The target is a putative non-specific serine/threonine protein kinase from Pentapetalae, possibly just one domain of it.

Target sequence: MERITWFFMIVYYYCCMASLTMAAQTNISTDQSALLALKSCITHDPQNKILSNWSTTTQVCNWAGVTCGAGHHRVTDLNISNFGLVGTIAPELGNLSFLVNMDFTNNNFHGSLPQELSRLRQLKFICFRLNRLMGIIPSWLGSLSKLQTINLRGNKFSGSIPTAMCNLSVLQVINLGYNQLSGTLRT

Starting nanobody, numbered sequentially rather than by an antibody scheme: QVQLVESGGGLVQAGGSLRLSCAASGRGYRIYLAGWFRQAPGKERDIVAAIYASSGRAYYADSVKGRFTISRDNAKNTVYLQMNSLKPEDTAVYYCNAFLQHLETGILIKSWGQGTQVTVSS

Here is the predicted structure of the unmutated complex.
Amino acid sequence: MERITWFFMIVYYYCCMASLTMAAQTNISTDQSALLALKSCITHDPQNKILSNWSTTTQVCNWAGVTCGAGHHRVTDLNISNFGLVGTIAPELGNLSFLVNMDFTNNNFHGSLPQELSRLRQLKFICFRLNRLMGIIPSWLGSLSKLQTINLRGNKFSGSIPTAMCNLSVLQVINLGYNQLSGTLRT
Amino acid sequence: QVQLVESGGGLVQAGGSLRLSCAASGRGYRIYLAGWFRQAPGKERDIVAAIYASSGRAYYADSVKGRFTISRDNAKNTVYLQMNSLKPEDTAVYYCNAFLQHLETGILIKSWGQGTQVTVSS
């Protein structure tokens, strides 16, 4: 009796712990919340690509510009290029823990890159080409060990490439043209 | 097309000195930011020193401050690491890595040298 009762109590406890562990783990609803936070930072969407399309009534993986991984169904690619968006970069994008590719090319995003993006440990490709972003190039980019390509061309970034980026062993290309950086050649 | 060519490694007794060179070969690129890295057997590759080519401002790992000096010669598109007061702990393969700026486009590429062995005997 006591051994059988103890066994069921342990099994019940383990099942509850597994449920709590799964509830504490991120899932696609975490990705949805992060993307909705970005939507809330958008003040103008002239092509109506996000404000009407990114809705809780549709699946995140079918949202414009959103691609999910085949196995885990988490957001791996965010390509909102050429939408003509006006807004800021939401810090909550740092919760897209499976994100590999980020392409915000040719929009009117302003402000600085939020430090919360340092959480994106799977990130290989960052493109913010042709926006209105400003500030220094942040040293936390050097913690994103999988980065291969960074494109910040055509913004208002200042300062120099931080020495922390020397630690990016697989980084191949950085495009920084048409910014306010030290040592950057005009093109 | 552009390569980093390292030289100057070798065997030296503790307390001795070596000077490493890293030259960027290939037309149309200049060094923007270069660094020296080292990797001992079974260890991760660690930064040793870095230098901005235009300003000459340098950065050093704590383990080498006061013993190593990084410098550059922009006319030769070359970075140097002067290593003094060498210790057996400095034994590693030393790699040059640089952000190379294309003079016409301004695009930066990050390139690694092949590595040069430094061995410090006691």

All structures and effects below are computed by comparing predicted interfaces, not measured.

The first mutant puts arginine in place of the binder's Tyr29 and leucine in place of Lys110. Tyr29 has no lasting target contact, while Lys110, in CDR3, lies against the target's Cys166 and Leu171 and hydrogen-bonds to the backbone of Cys166, Leu168 and Gln172. Computed binding is about unchanged, so the starting design remains the baseline. Arg29 stays unengaged and Leu110 keeps only Leu171, but new contacts from the binder's Ala50 and Asn97 may compensate.

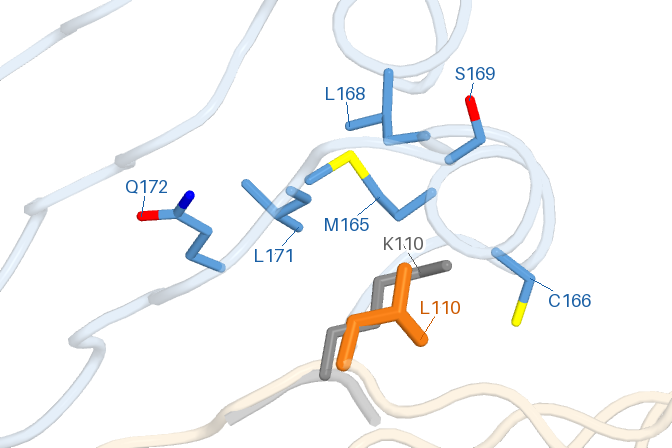
Leucine (orange) in place of Lys110 (gray), with target residues including Cys166, Leu168, Leu171 and Gln172 in blue. These views use one predicted model apiece and draw its polar contacts as dashes; the discussion ignores those that don't recur across predictions.

Next comes tryptophan in place of Asn97, a CDR3 residue that grazes the target's Cys166. The mutant ranks level with the baseline and is set aside. The large ring settles against Cys166, as does the binder's Ile47, but Leu33 and Lys110 give up contacts, suggesting an even trade.

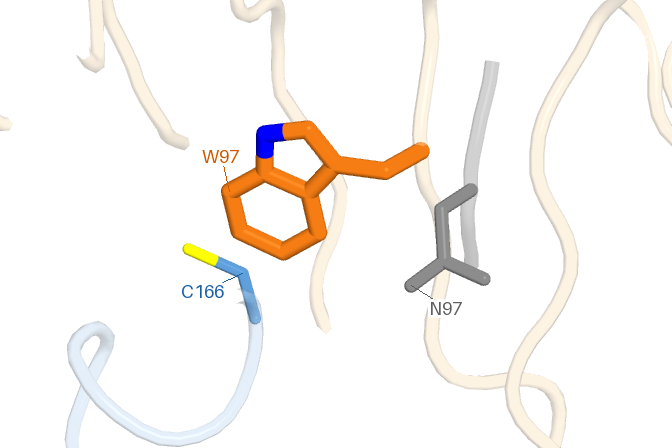
Tryptophan in place of Asn97, beside target Cys166.

Tyrosine goes in place of Thr105, whose backbone in CDR3 hydrogen-bonds to the target's Thr187. The modelled interface improves, and this becomes the baseline. Tyr105 makes no steady contact itself, but neighbouring Gly106 now pairs its backbone with the target's Leu176 and Gly177. The benefit probably comes from a shift in the loop.

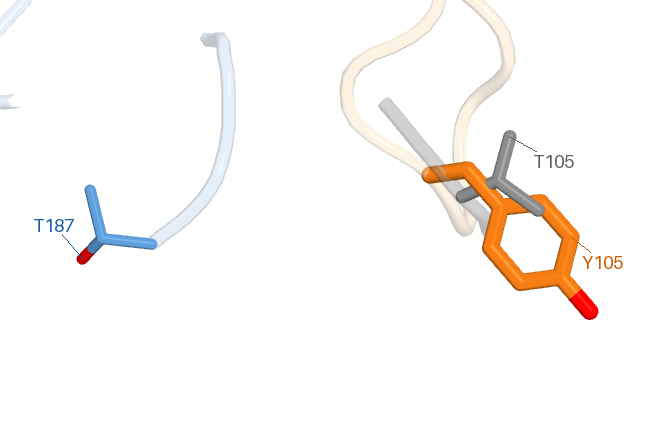
Tyrosine in place of Thr105, near target Thr187.

Alanine is tried in place of Phe99, the CDR3 ring that rests on the target's Met165, Cys166, Leu171 and Ile174. The predicted loss is large, and Phe99 stays. The model cannot place this binder reliably, presumably because a methyl group leaves that hydrophobic patch unfilled.

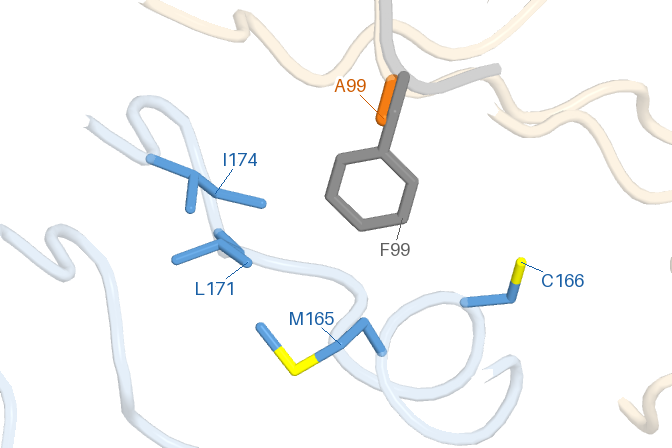
Alanine in place of Phe99, facing target Met165, Cys166, Leu171 and Ile174.

Threonine in place of Leu33 (CDR1) comes with histidine in place of Tyr59 (CDR2). Both original residues touch the target's Thr163, and Leu33 also reaches Cys166. Computed binding falls sharply, and the pair is dropped. No dependable pose emerges. Smaller, more polar side chains may cover this helical stretch poorly, though neither replacement can be blamed individually.

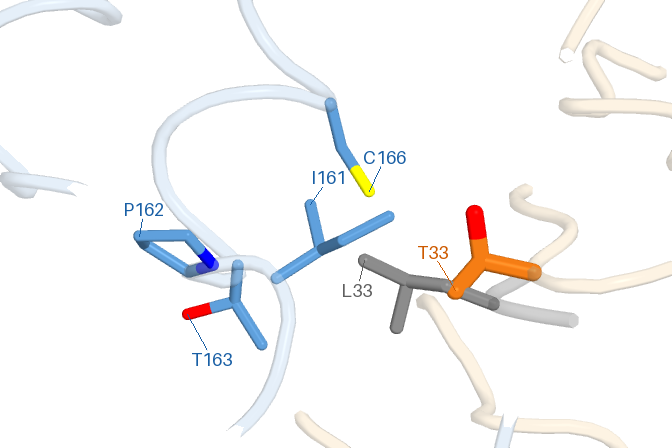
Threonine in place of Leu33, near target Thr163 and Cys166.

Leucine in place of Lys110 returns alone, again altering the residue that bonds to the target's backbone at Cys166, Leu168 and Gln172. The ranking holds steady, and lysine is retained. Leu110 leans on the target's Leu168 and Leu171, while the binder's Asn97 bonds to the Cys166 backbone. These and other new contacts apparently offset the lost hydrogen bonds.

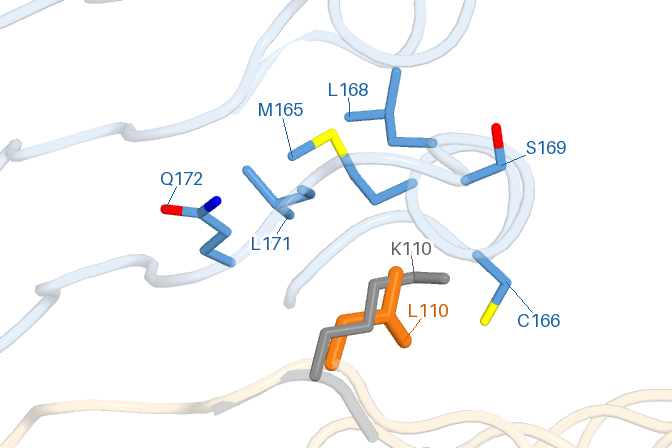
Leucine in place of Lys110, among target Cys166, Leu168, Leu171 and Gln172.

With lysine in place of Phe99, the ring covering the target's Met165, Cys166, Leu171 and Ile174 gives way to a long, charged chain. The mutant ranks far worse and is discarded. Its placement is uncertain, as with alanine, suggesting that the patch needs nonpolar bulk and that length alone is no substitute.

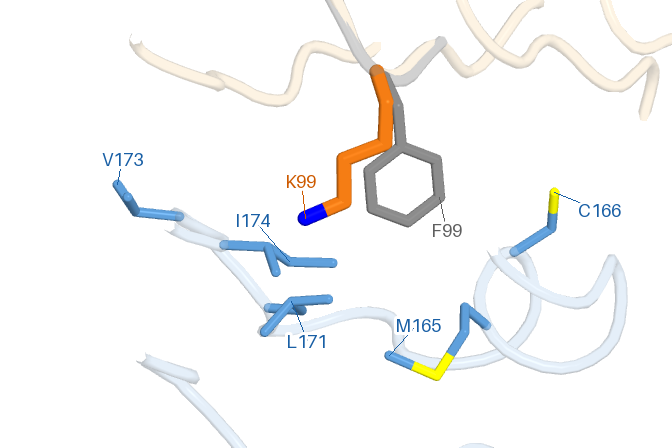
Lysine in place of Phe99, overlaid on the baseline pose by target Met165, Cys166, Leu171 and Ile174.

The next mutant carries tryptophan in place of Tyr52 and phenylalanine in place of Leu103. Tyr52, in CDR2, lies against the target's Ser160 and Thr163 and bonds to the backbone of Ile161 and Thr163; Leu103, in CDR3, only brushes Arg186. The modelled interface deteriorates, so neither is kept. Trp52 bonds to Ser160 and Ile161 but loses the bond to Thr163, while Phe103 skims Thr187. The larger ring at 52 may fit less well, but its effect is not isolated.

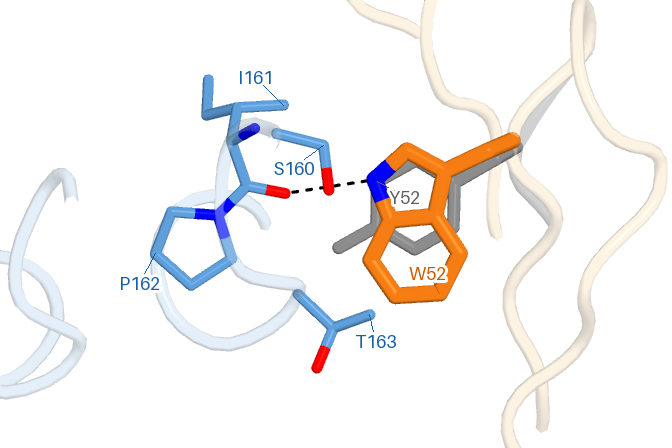
Tryptophan in place of Tyr52, beside target Ser160, Ile161 and Thr163.

Valine goes in place of Leu108, which touches the target's Ile161 and Leu185 and pairs its backbone with Ile174. The result is a predicted gain and a new baseline. Val108 keeps the pairing and Ile161 while trading Leu185 for side-chain contact with Ile174, and framework Trp112 regains the target's Ser169. Some other contacts lapse, but a compact, β-branched residue plausibly suits pairing with a target strand.

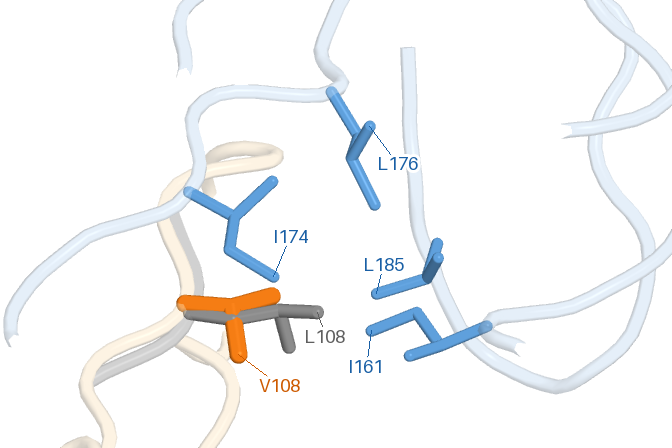
Valine in place of Leu108, near target Ile161, Ile174 and Leu185.

Histidine in place of Tyr52 is combined with proline in place of Leu103. Here Tyr52 engages the target's Ile161 and Thr163, and Leu103 hardly reaches Arg186. Computed binding goes down steeply, leaving the baseline as it is. His52 keeps only its bond to the Ile161 backbone, Pro103 meets the target's Leu185, and the binder's Gly106 loses its pairing with Leu176. The smaller ring, a proline-distorted loop or both could be responsible.

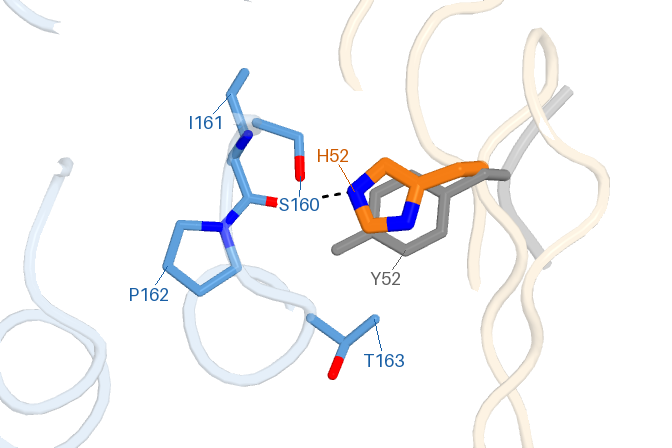
Histidine in place of Tyr52, beside target Ile161 and Thr163.

Leucine in place of Arg30, an unengaged CDR1 residue, accompanies tyrosine in place of Ala50, which sits in CDR2 just within reach of the target's Cys166. There is no clear predicted change, and neither is adopted. Leu30 remains idle. Tyr50 presses on Cys166, but the binder's Phe99 loses Leu171 and Trp112 loses Ser169, perhaps cancelling any benefit.

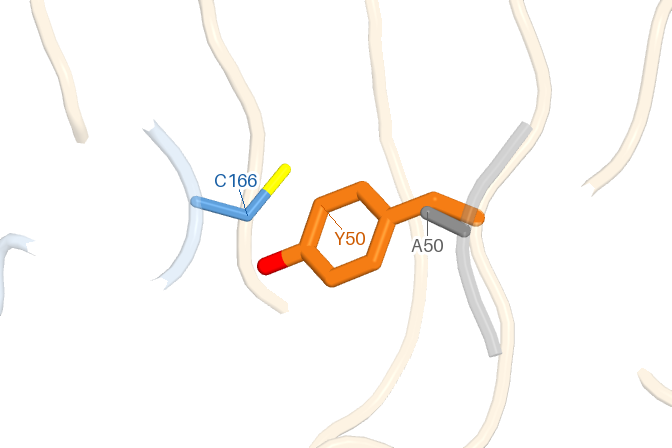
Tyrosine in place of Ala50, beside target Cys166.

Valine is tested in place of Gln101, a CDR3 residue that hydrogen-bonds to the target's Thr184 and lies against it and Leu185. This ranks worse, so glutamine stays. Val101 retains only Leu185, probably because it lacks both the reach and the amide needed to engage Thr184.

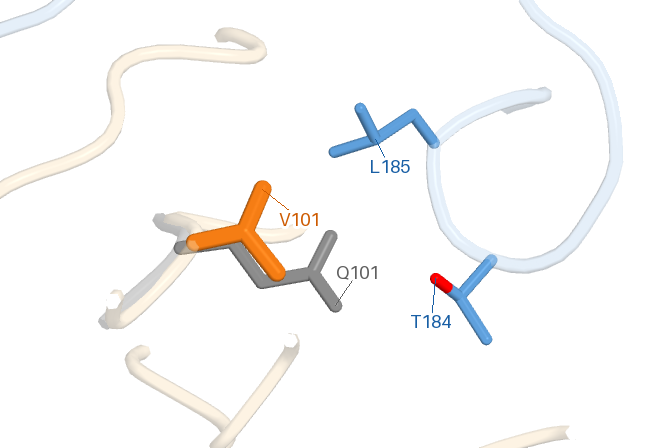
Valine in place of Gln101, near target Thr184 and Leu185.

Tyrosine in place of Ser54 arrives with tryptophan in place of Asn97. Ser54, in CDR2, grazes the target's Gly183 and Thr184, and Asn97 grazes Cys166. Computed binding goes up, and both enter the baseline. Tyr54 lies over Ser182 and Gly183 and bonds to Ser160, while Trp97 covers Cys166 as the binder's Leu33 and Phe37 release it. Since Trp97 alone was neutral earlier, Tyr54 is the likelier contributor, although the background has changed.

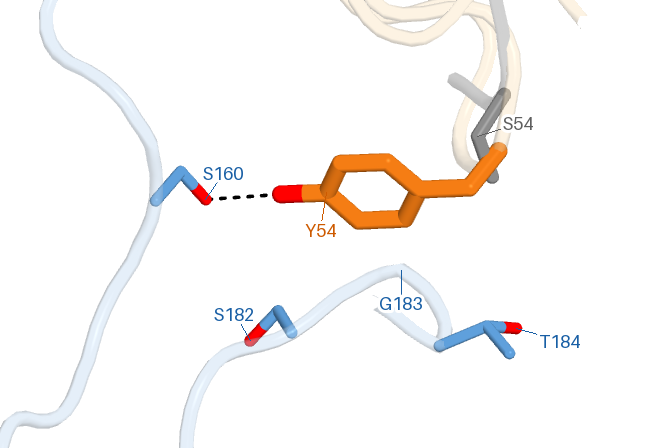
Tyrosine in place of Ser54, among target Ser160, Ser182, Gly183 and Thr184.

Phenylalanine in place of Tyr32 removes a hydroxyl from CDR1. This tyrosine nestles against the target's Ile161, Ser182, Gly183 and Leu185 and bonds to the Ser182 backbone. The modelled interface deteriorates severely, and Tyr32 is kept. No trustworthy pose remains even though the ring is preserved, which points to the hydroxyl's hydrogen bond as an anchor.

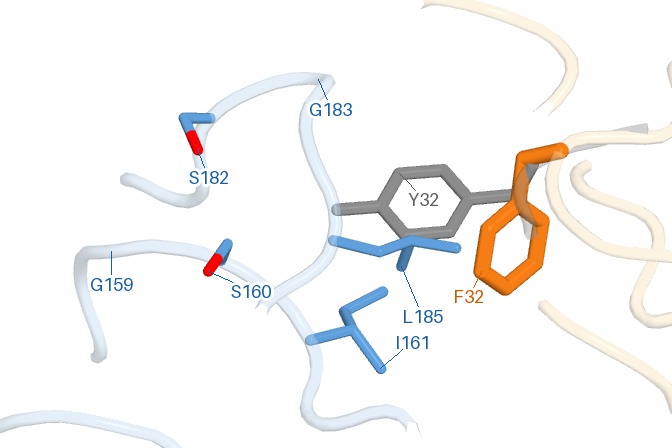
Phenylalanine in place of Tyr32, near target Ile161, Ser182, Gly183 and Leu185.

Phenylalanine in place of Tyr32 is then joined by leucine in place of Tyr52, changing the tyrosines that bond to the target's backbone at Ser182 and Ile161, respectively. A heavy predicted loss follows, and the baseline stands. The pose is again unresolved. Phe32 does that by itself, so little can be learned about Leu52.

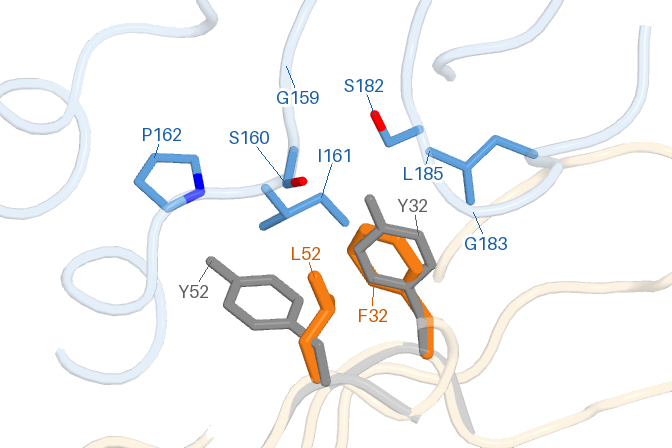
Phenylalanine in place of Tyr32 and leucine in place of Tyr52, overlaid on the baseline pose near target Ser160, Ile161 and Ser182.

Isoleucine goes in place of Tyr54, which bonds to the target's Ser160 and covers Ser182 and Gly183. Computed binding drops, and tyrosine remains. Ile54 touches only Gly183. Like the original serine, it seems unable to span this site as a hydroxyl-tipped ring can.

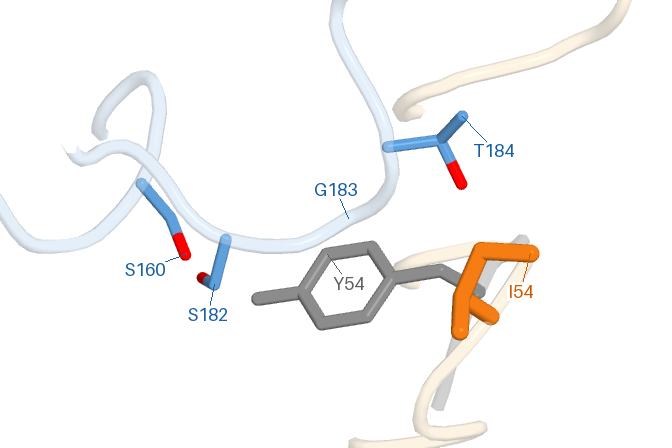
Isoleucine in place of Tyr54, near target Ser160, Ser182 and Gly183.

Leucine in place of Ile109 alters a CDR3 residue in marginal contact with the target's Gln172 and Val173. The mutant ranks about the same and is not taken forward. Leu109 is just as peripheral, which probably explains why the side chain's shape matters little.

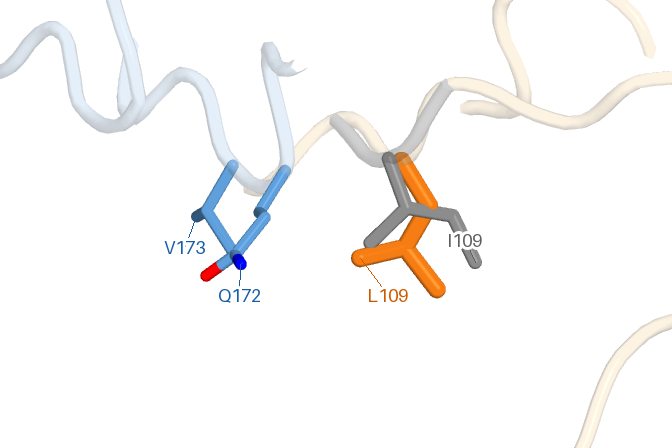
Leucine in place of Ile109, beside target Gln172 and Val173.

Histidine is tried in place of Tyr105, which has no persistent target contact. The modelled interface scarcely changes in quality, so Tyr105 stays. His105 is also unengaged, while the binder's Gly106 loses its bond to Gly177 and Ile107 picks up the target's Asn175. Either ring seems tolerable, consistent with an indirect role in shaping the loop.

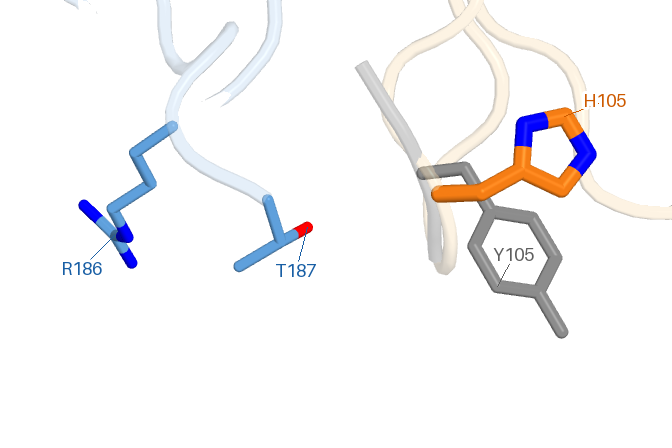
Histidine in place of Tyr105, near target Arg186 and Thr187.

The best design overall carries Tyr54, Trp97, Tyr105 and Val108. It ranks far better than the start, and its interface is predicted with confidence.

Final sequence: QVQLVESGGGLVQAGGSLRLSCAASGRGYRIYLAGWFRQAPGKERDIVAAIYAYSGRAYYADSVKGRFTISRDNAKNTVYLQMNSLKPEDTAVYYCWAFLQHLEYGIVIKSWGQGTQVTVSS

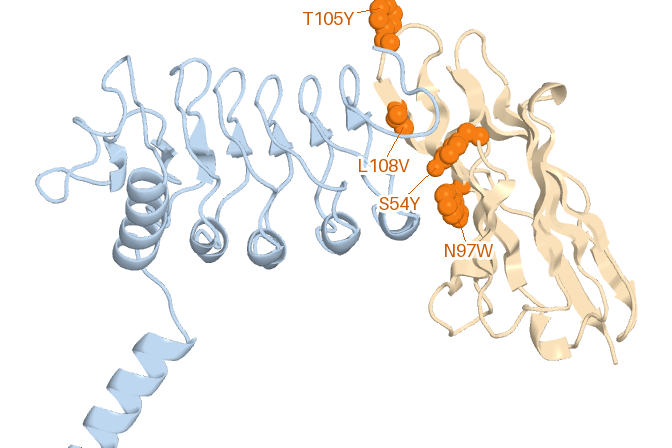
The final complex, with the target pale blue, the binder pale orange and side chains that differ from the start as orange spheres.

Against this target, the predictions favor a large nonpolar ring at binder position 99, covering the target's Met165, Cys166, Leu171 and Ile174, and tyrosine at 32, bonding to the Ser182 backbone. They also favor tyrosine at 54 to bridge Ser160 and Ser182, and a long polar side chain such as glutamine at 101. CDR3 does best with compact valine at 108 and backbone pairing to the target's Ile174, Leu176 and Gly177, apparently helped by a ring at 105. Leu33, Tyr52 and Tyr59 around the target's Thr163 are worth keeping, though they were only changed in pairs of replacements.

Binder positions 29, 30, 109 and 110 appear tolerant of the replacements tried, and extra bulk near the target's Cys166 shows no clear predicted benefit by itself. The changes to avoid are a small or charged residue at 99, loss of the hydroxyl at 32, and branched aliphatic side chains at 54 or 101.